The target was a DUF1902 domain-containing protein from Promicromonospora: MTTYAVIAYQSEQRWTLHAVGVPGAIARAALLDDAESALRELLSRLTAEDADTIAIDLAPMPGPWGFD

The starting design was an antibody Fv: VH: QVQLVQSGAEVKKPGASVKVSCKASGYTFLYYFIHWVRQAPGQGLEWMGYIYPEIDIINYHQNFKDRVTMTRDTSISTAYMELSRLRSDDTAVYYCARSEVGSRSSFELDPWGQGTTVTVSS VL: DIVMSQSPSSLSASVGDRVTITCKSSQSLYSSRYKRNALAWYQQKPGKSPKLLIYWASTRASGVPDRFSGSGSGTDFTLTISSLQPEDFATYYCQQSRSPITFGQGTKLEIK

Modelled complex:
């Protein structure tokens, strides 16, 4: 199981997620849950891991300041 | 040894710009936030913003948004902060500082650079 | 912005004393996602950059002596030095990261 630190930010009503240290691992969607799902699938393809073994650790971002 | 080393002191006139550098060593520069924080003489600490070097993710505090530019050069592991249209109340020590990405971090700043004194005198 | 208020602004104490510094935030610093408070403490000596002491309100940073401890939750936080040493004479700052980072105004600790 691999845990990826993920930076999440929102611009123009879309979420952008980037997995730290994986070139091209960027996913965008209007809803955070959809962006996270898209990123998991992308990471699975890029790393050849099963999606079920990929964990995402979302970094808190101070704007939108959504620790909750 | 994780270290942030900043450029030397600057003396500027009002209306000028200053660009401070922050060179990182002892860790992978791309994968950690670099924050900029300043401290006016005898005053507390004021956060200015951050950059995430792997991709250009930048967040400025609203008070500086119109005057600050944060950039980096990944080939030399160096972050930059440029402040324009300087005024006397911009006289301060400017620090760079690192924070981690991920849930184990509360955006605590560690380490800090040694600081760069910028004096704006009219 | 979240306002961070420290108390006292300054104090004098003797080597060996127990010292308590408080920090109050204008809004809760508790993160329901992480079940922890987004609060850090720093030590700054004259002419030097700040040094991290405590993060997540109560977690001691690497290399920080165990006489330093942090406590509190929500809006009220405390830094305690259990037995003051000569090298602890400095200014102390709290920091929140629930929103755009802000710091308390500082508490100057002087030796009597």
């Amino acid at each position: 199981m691999t845990t990826y630190a993920v930076i999440a930010y929102q611009s123009e009503q879309r979420w952008t997620l980037h997995a730290v240290g994986v070139p091209g691992a960027i996913a965008r969607a209007a809803l955070l849950d959809d962006a996270e799902s898209a990123l998991r699938e992308l990471l699975s393809r890029l790393t050849a891991e099963d999606a079920d073994t990929i964990a995402i650790d979302l970094a808190p971002m101070p704007g939108p300041w959504g620790f909750d | 040894q994780v270290q942030l080393v900043q450029s030397g002191a600057e003396v500027k006139k009002p209306g000028a710009s200053v660009k401070v550098s922050c060179k990182a060593s002892g860790y992978t520069f791309l994968y950690y936030f670099i924050h900029w924080v300043r401290q006016a003489p005898g005053q507390g600490l004021e956060w200015m913003g951050y950059i995430y070097p792997e991709i250009d993710i930048i967040n400025y505090h609203q008070n500086f948004k119109d005057r600050v530019t944060m950039t980096r050069d990944t080939s030399i592991s160096t972050a930059y902060m440029e402040l324009s249209r300087l005024r006397s109340d911009d006289t301060a020590v400017y620090y760079c500082a690192r924070s981690e990405v991920g849930s184990r971090s509360s955006f605590e700043l560690d380490p800090w650079g040694q600081g760069t004194t910028v004096t704006v005198s009219s | 912005d979240i306002v961070m208020s420290q108390s006292p602004s300054s104090l004098s104490a003797s080597v060996g004393d127990r010292v308590t510094i408080t920090c109050k935030s204008s809004q809760s610093l508790y993160s329901s996602r992480y079940k922890r408070n987004a609060l850090a403490w720093y030590q700054q000596k004259p002419g030097k950059s700040p040094k991290l002491l405590i993060y997540w309100a109560s977690t001691r940073a690497s290399g920080v002596p165990d006489r330093f401890s942090g406590s509190g939750s929500g809006t009220d936080f405390t830094l305690t030095i259990s037995s003051l040493q000569p090298e602890d004479f400095a200014t102390y700052y709290c920091q929140q990261s629930r929103s755009p980072i802000t710091f308390g105004q500082g508490t100057k600790l002087e030796i009597k």

The site joined a strand surface around I7, Y9 and H18 to the V20–G21 loop and the proline-rich tail from D57 to D68. In the starting design VH covered the first two regions and shared the tail with VL. Antibody residues are marked VH or VL and numbered sequentially along each chain; unmarked residues belong to the target. All structures and effects below came from a structural model and remain plausible but untested predictions.

The first variant carried VH N59I, in CDR-H2, where the asparagine had only grazed P62, G63 and W65. Predicted binding was reduced. The model could not place the variant reliably, so the cause was unclear.

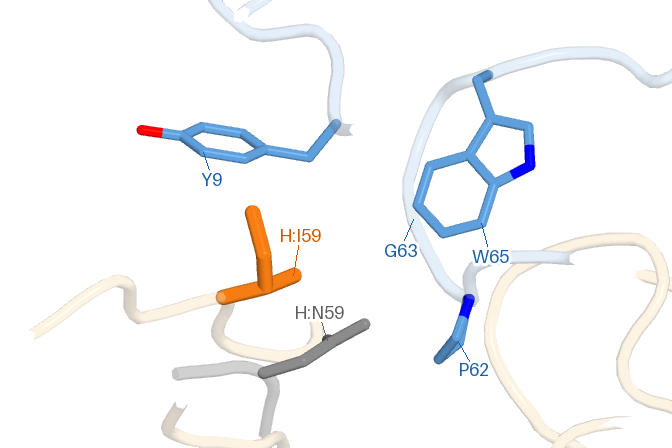
VH N59I beside Y9, P62, G63 and W65, with the old side chain in gray, the new one in orange and target residues in blue. These views use one predicted model apiece and draw its polar contacts as dashes; the description keeps to bonds found in a majority of the models.

VL S32A and VL Y34W were combined in CDR-L1. The serine had hydrogen-bonded to D68 through both backbone and side chain, while the tyrosine had bonded to the L58 backbone and rested on P60. Predicted affinity was about the same. The alanine kept the backbone bond, and the tryptophan lay across L58, A59 and P60, where broader packing may have offset the lost hydroxyl bonds.

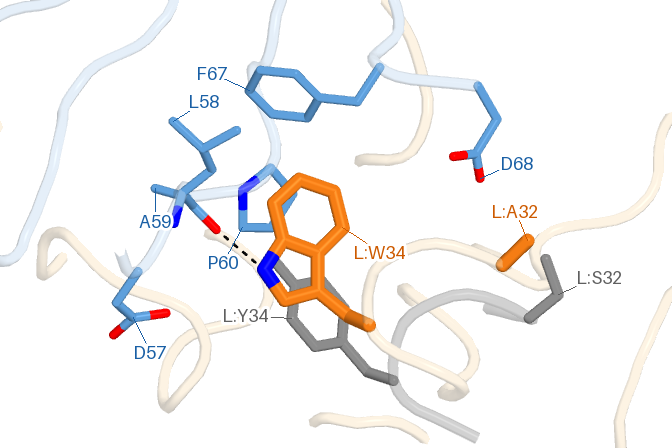
VL S32A and VL Y34W with D57 through P60, F67 and D68.

VL S32K replaced the same serine at D68 with a positively charged residue. The variant was comparable to the start by the score. The lysine kept the backbone bond and lay against D68 without forming a salt bridge, again suggesting that the serine hydroxyl was dispensable.

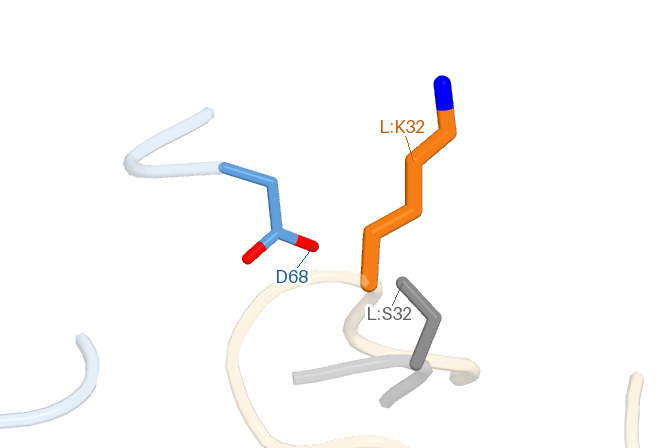
VL S32K next to D68.

VL Y30F and VL Y34F removed the hydroxyls from two tyrosines, the first in marginal contact with D68 and the second engaging L58 and P60. Predicted binding was essentially unchanged. VL F30 stayed at the edge of D68, and VL F34 met A59 instead. The hydrogen bond to L58 thus appeared to contribute little in this setting.

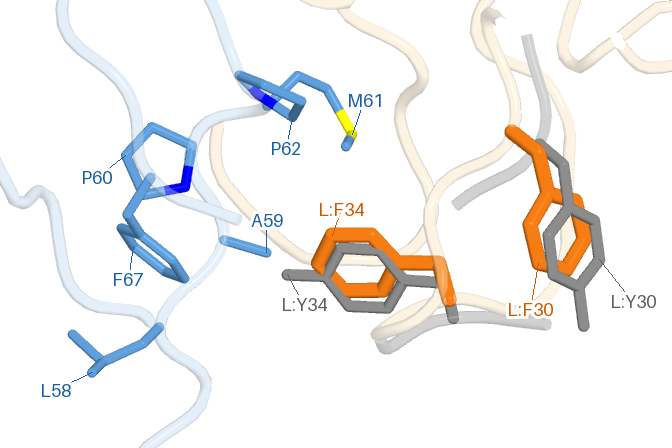
VL Y30F and VL Y34F with L58 through P62 and F67.

In CDR-H1, VH F33A removed a ring that had rested against I7 and M61. By the model, this variant was less likely to bind. No dependable complex emerged, but a methyl group probably could not cover the two hydrophobic side chains as the ring had.

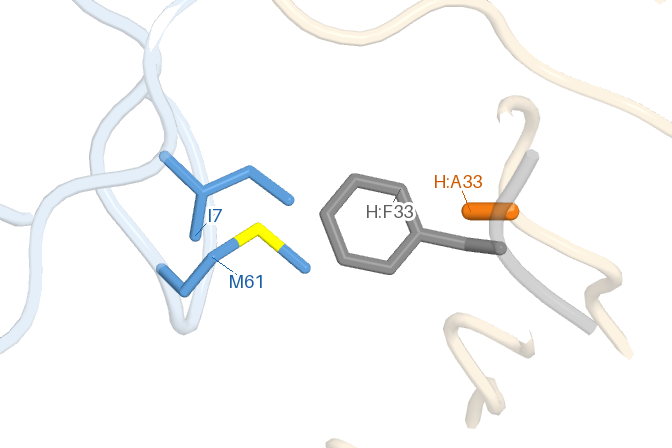
VH F33A beside I7 and M61.

VH V101W enlarged a CDR-H3 residue that sat against I7 and V20. Predicted affinity was lower, and the start remained the best design so far. The variant's placement was uncertain; the indole may have been too large for a space that accommodated valine.

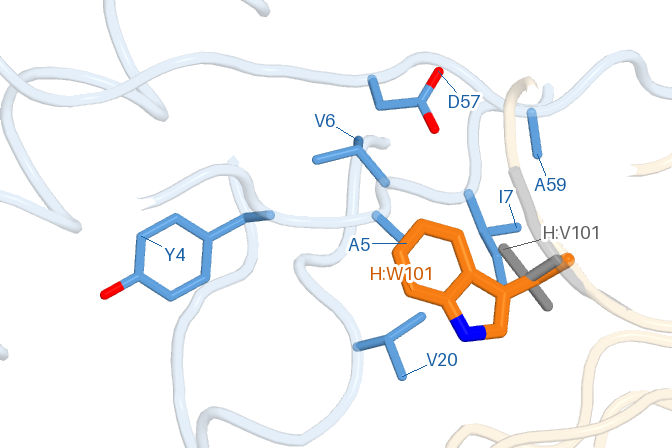
VH V101W laid onto the earlier design's pose, near A5, I7, V20, D57 and A59.

VH G102S added a small side chain where glycine had brushed D57, A59 and P60. Predicted binding improved, and the change was carried forward. The serine touched the same residues just as lightly, while VL W56 gained contact with P60 and VH E54 lost its packing against H18. The contacts offered no clear explanation, although replacing a flexible glycine may have steadied CDR-H3.

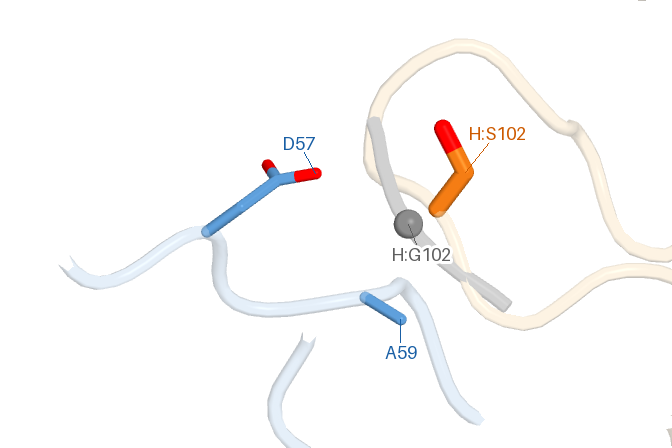
VH G102S near D57 and A59.

VH I57L exchanged isomers at a CDR-H2 position that by then lay against I7. The variant was superior by the score and became the best design so far. The leucine contacted Y9, and with its branch one carbon farther from the backbone it may have fitted that ring better.

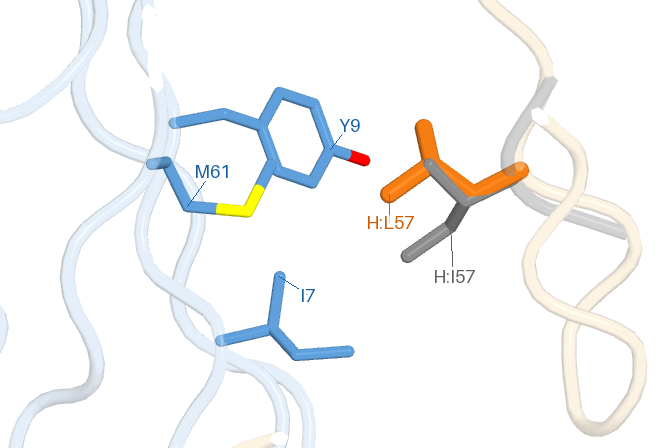
VH I57L among I7, Y9 and M61.

VL S31Y and VL S99Y replaced two serines with little target contact, the first near D68 and the second near P62 and G63. Predicted affinity was higher, and both changes were kept. VL Y31 lay against F67 and D68, and VL Y99 covered P62, G63 and P64. In addition, VH Y50 gained contact with M61 and a hydrogen bond to the P62 backbone, and VH I55 reached Y9. Greater coverage of the tail probably helped, though this variant did not separate the two tyrosines' contributions.

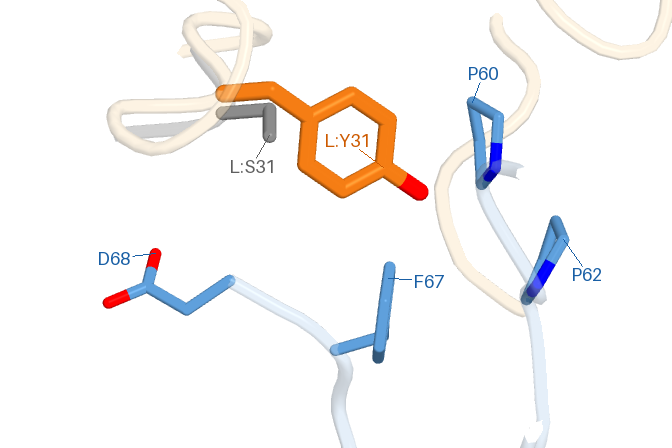
VL S31Y with P60, P62, F67 and D68.

VH Y52R and VH V101P altered two residues in contact with I7, the valine also touching V20. Predicted binding was sharply reduced. The arginine still reached I7, but the proline retained only V20, and VH E54 lost its hydrogen bond to H18. A charge on a hydrophobic patch, a proline constraining the loop, or both could have been responsible.

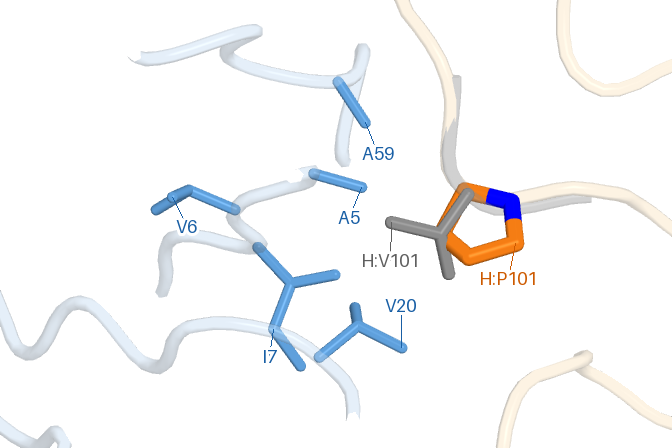
VH V101P near A5, V6, I7, V20 and A59.

VH E54T shortened a glutamate that had lain against H18 and hydrogen-bonded to both H18 and the G21 backbone. The model rated this variant far less likely to bind. The threonine still touched H18 but made neither bond, which suggested that the reach and hydrogen bonding of the carboxylate mattered more than simple contact.

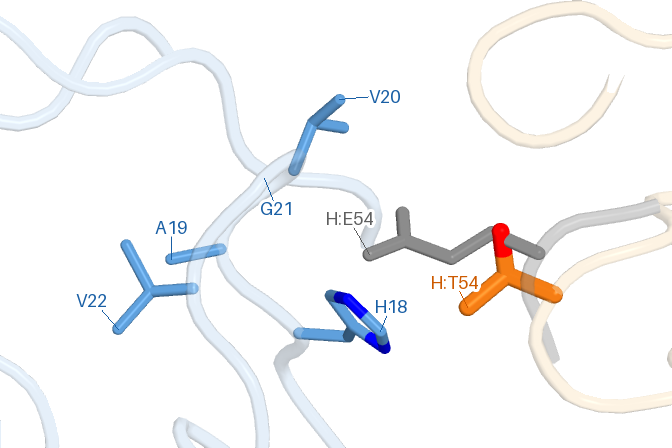
VH E54T beside H18 through V22.

VH L57W placed a large aromatic group where leucine had contacted Y9 and M61. By the score, it was inferior to the best design so far. The tryptophan kept both partners and added W65, so lost contacts did not explain the result; its bulk may have been hard to accommodate.

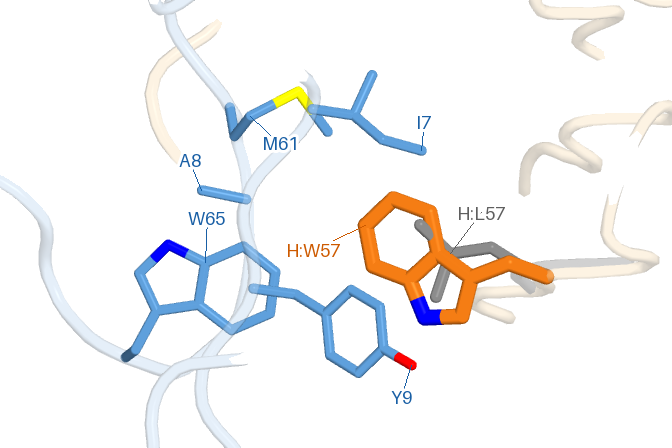
VH L57W with I7, Y9, M61 and W65.

VH S102I put a branched hydrophobic residue in place of the serine that skirted D57, A59 and P60. Predicted affinity was much lower. The isoleucine settled on A59, but VH V101 lost V20, VH S103 lost its backbone bond to D57, and VL Y34 lost a bond to the A59 backbone. The position seemed to have room for serine, whereas a larger group displaced its neighbors.

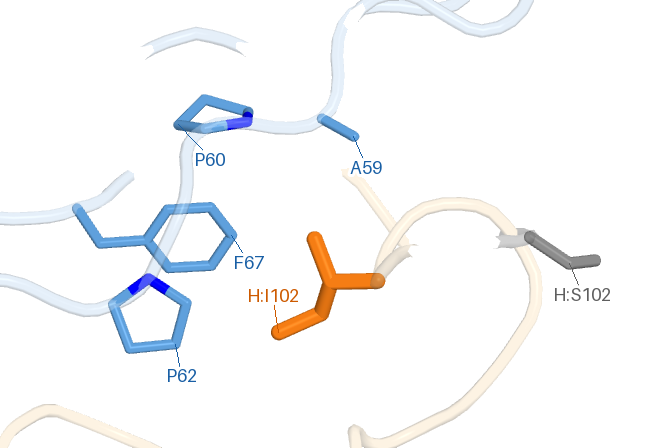
VH S102I, with the old binder laid onto the new pose, near A59, P60, P62 and F67.

VL R33K conserved the charge of an arginine that at this stage rested on L58 and F67. Predicted binding was reduced. The lysine kept both partners, leaving the difference unexplained, although the flat guanidinium group may have suited that surface better.

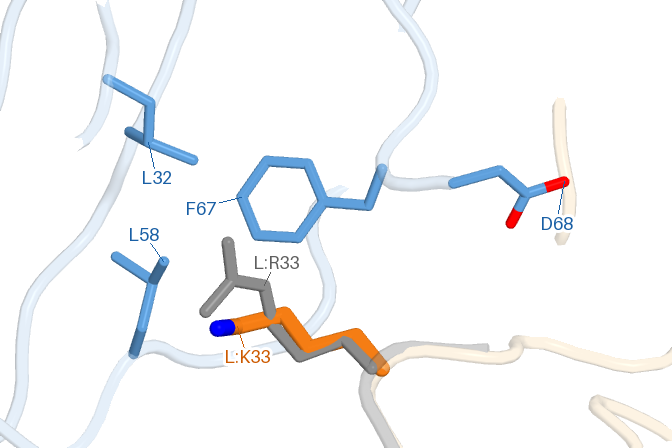
VL R33K among L32, L58, F67 and D68.

VL Y99E substituted an acid for the CDR-L3 ring covering P62, G63 and P64. The variant was about as likely to bind, by the model, and the tyrosine was retained. The glutamate only grazed P62 and G63, and VH Y50, VH I55 and VH L57 each lost an interaction. VL Y31, however, gained contact with P60 and a bond to the M61 backbone, and VH V101 reached A5, which may have compensated.

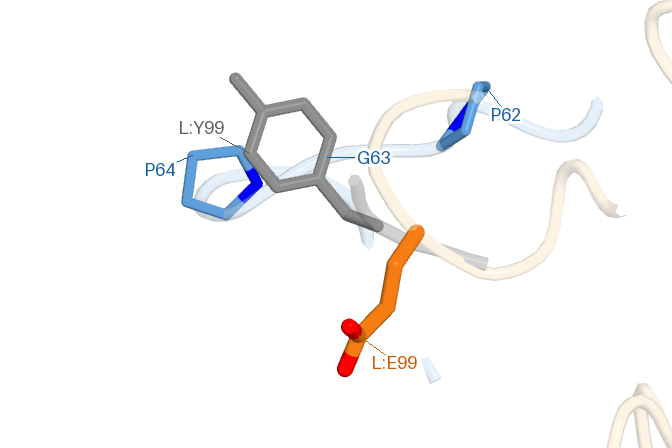
VL Y99E beside P62, G63 and P64.

VH Y31S removed a CDR-H1 ring that had lain over V20 and G21. The result was lower predicted affinity. The serine scarcely reached V20, and was presumably too short to cover this loop.

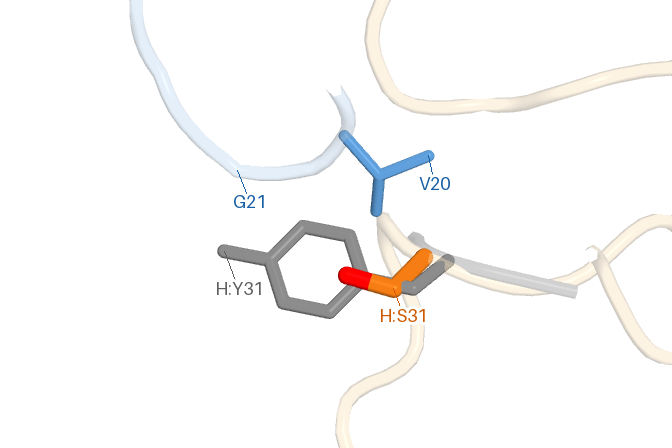
VH Y31S next to V20 and G21.

The best design overall combined VH I57L, VH G102S, VL S31Y and VL S99Y. It was far superior to the start by the score, and its interface was predicted with confidence.

Its sequence was: VH: QVQLVQSGAEVKKPGASVKVSCKASGYTFLYYFIHWVRQAPGQGLEWMGYIYPEIDLINYHQNFKDRVTMTRDTSISTAYMELSRLRSDDTAVYYCARSEVSSRSSFELDPWGQGTTVTVSS VL: DIVMSQSPSSLSASVGDRVTITCKSSQSLYYSRYKRNALAWYQQKPGKSPKLLIYWASTRASGVPDRFSGSGSGTDFTLTISSLQPEDFATYYCQQSRYPITFGQGTKLEIK

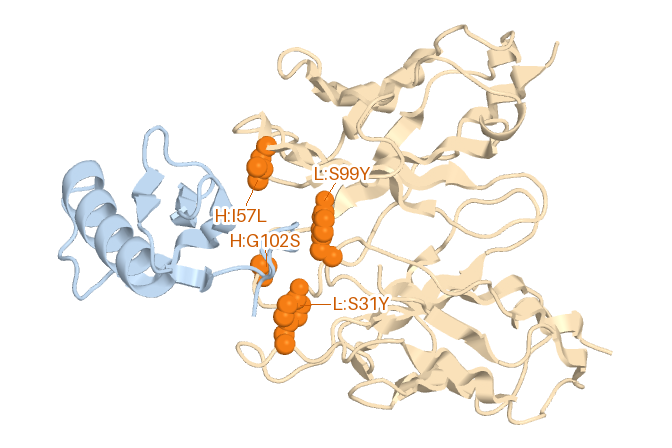
The final complex, with the target in pale blue, the antibody in pale orange and the side chains that differ from the start as orange spheres.

Taken together, the predictions favored a binder that covered I7, Y9, V20 and M61 with closely fitted hydrophobic side chains: aromatic rings at VH 31 and VH 33, leucine at VH 57 and a compact valine at VH 101. Beside this patch they favored glutamate at VH 54, long enough to hydrogen-bond to H18 and G21, and serine over either glycine or isoleucine at VH 102. Along the tail they preferred arginine to lysine at VL 33 and favored the tyrosine pair at VL 31 and VL 99, although glutamate served about equally at VL 99. VL 32 tolerated alanine or lysine, and VL 34 other aromatic rings.

The model disfavored trimming the CDR-H1 rings or VH E54, adding bulk at VH 57, VH 101 or VH 102 beyond the preferred residues, placing isoleucine at VH 59, and combining arginine at VH 52 with proline at VH 101. Predicted binding therefore depended most on a precise fit at the VH positions, with more latitude where VL met the tail.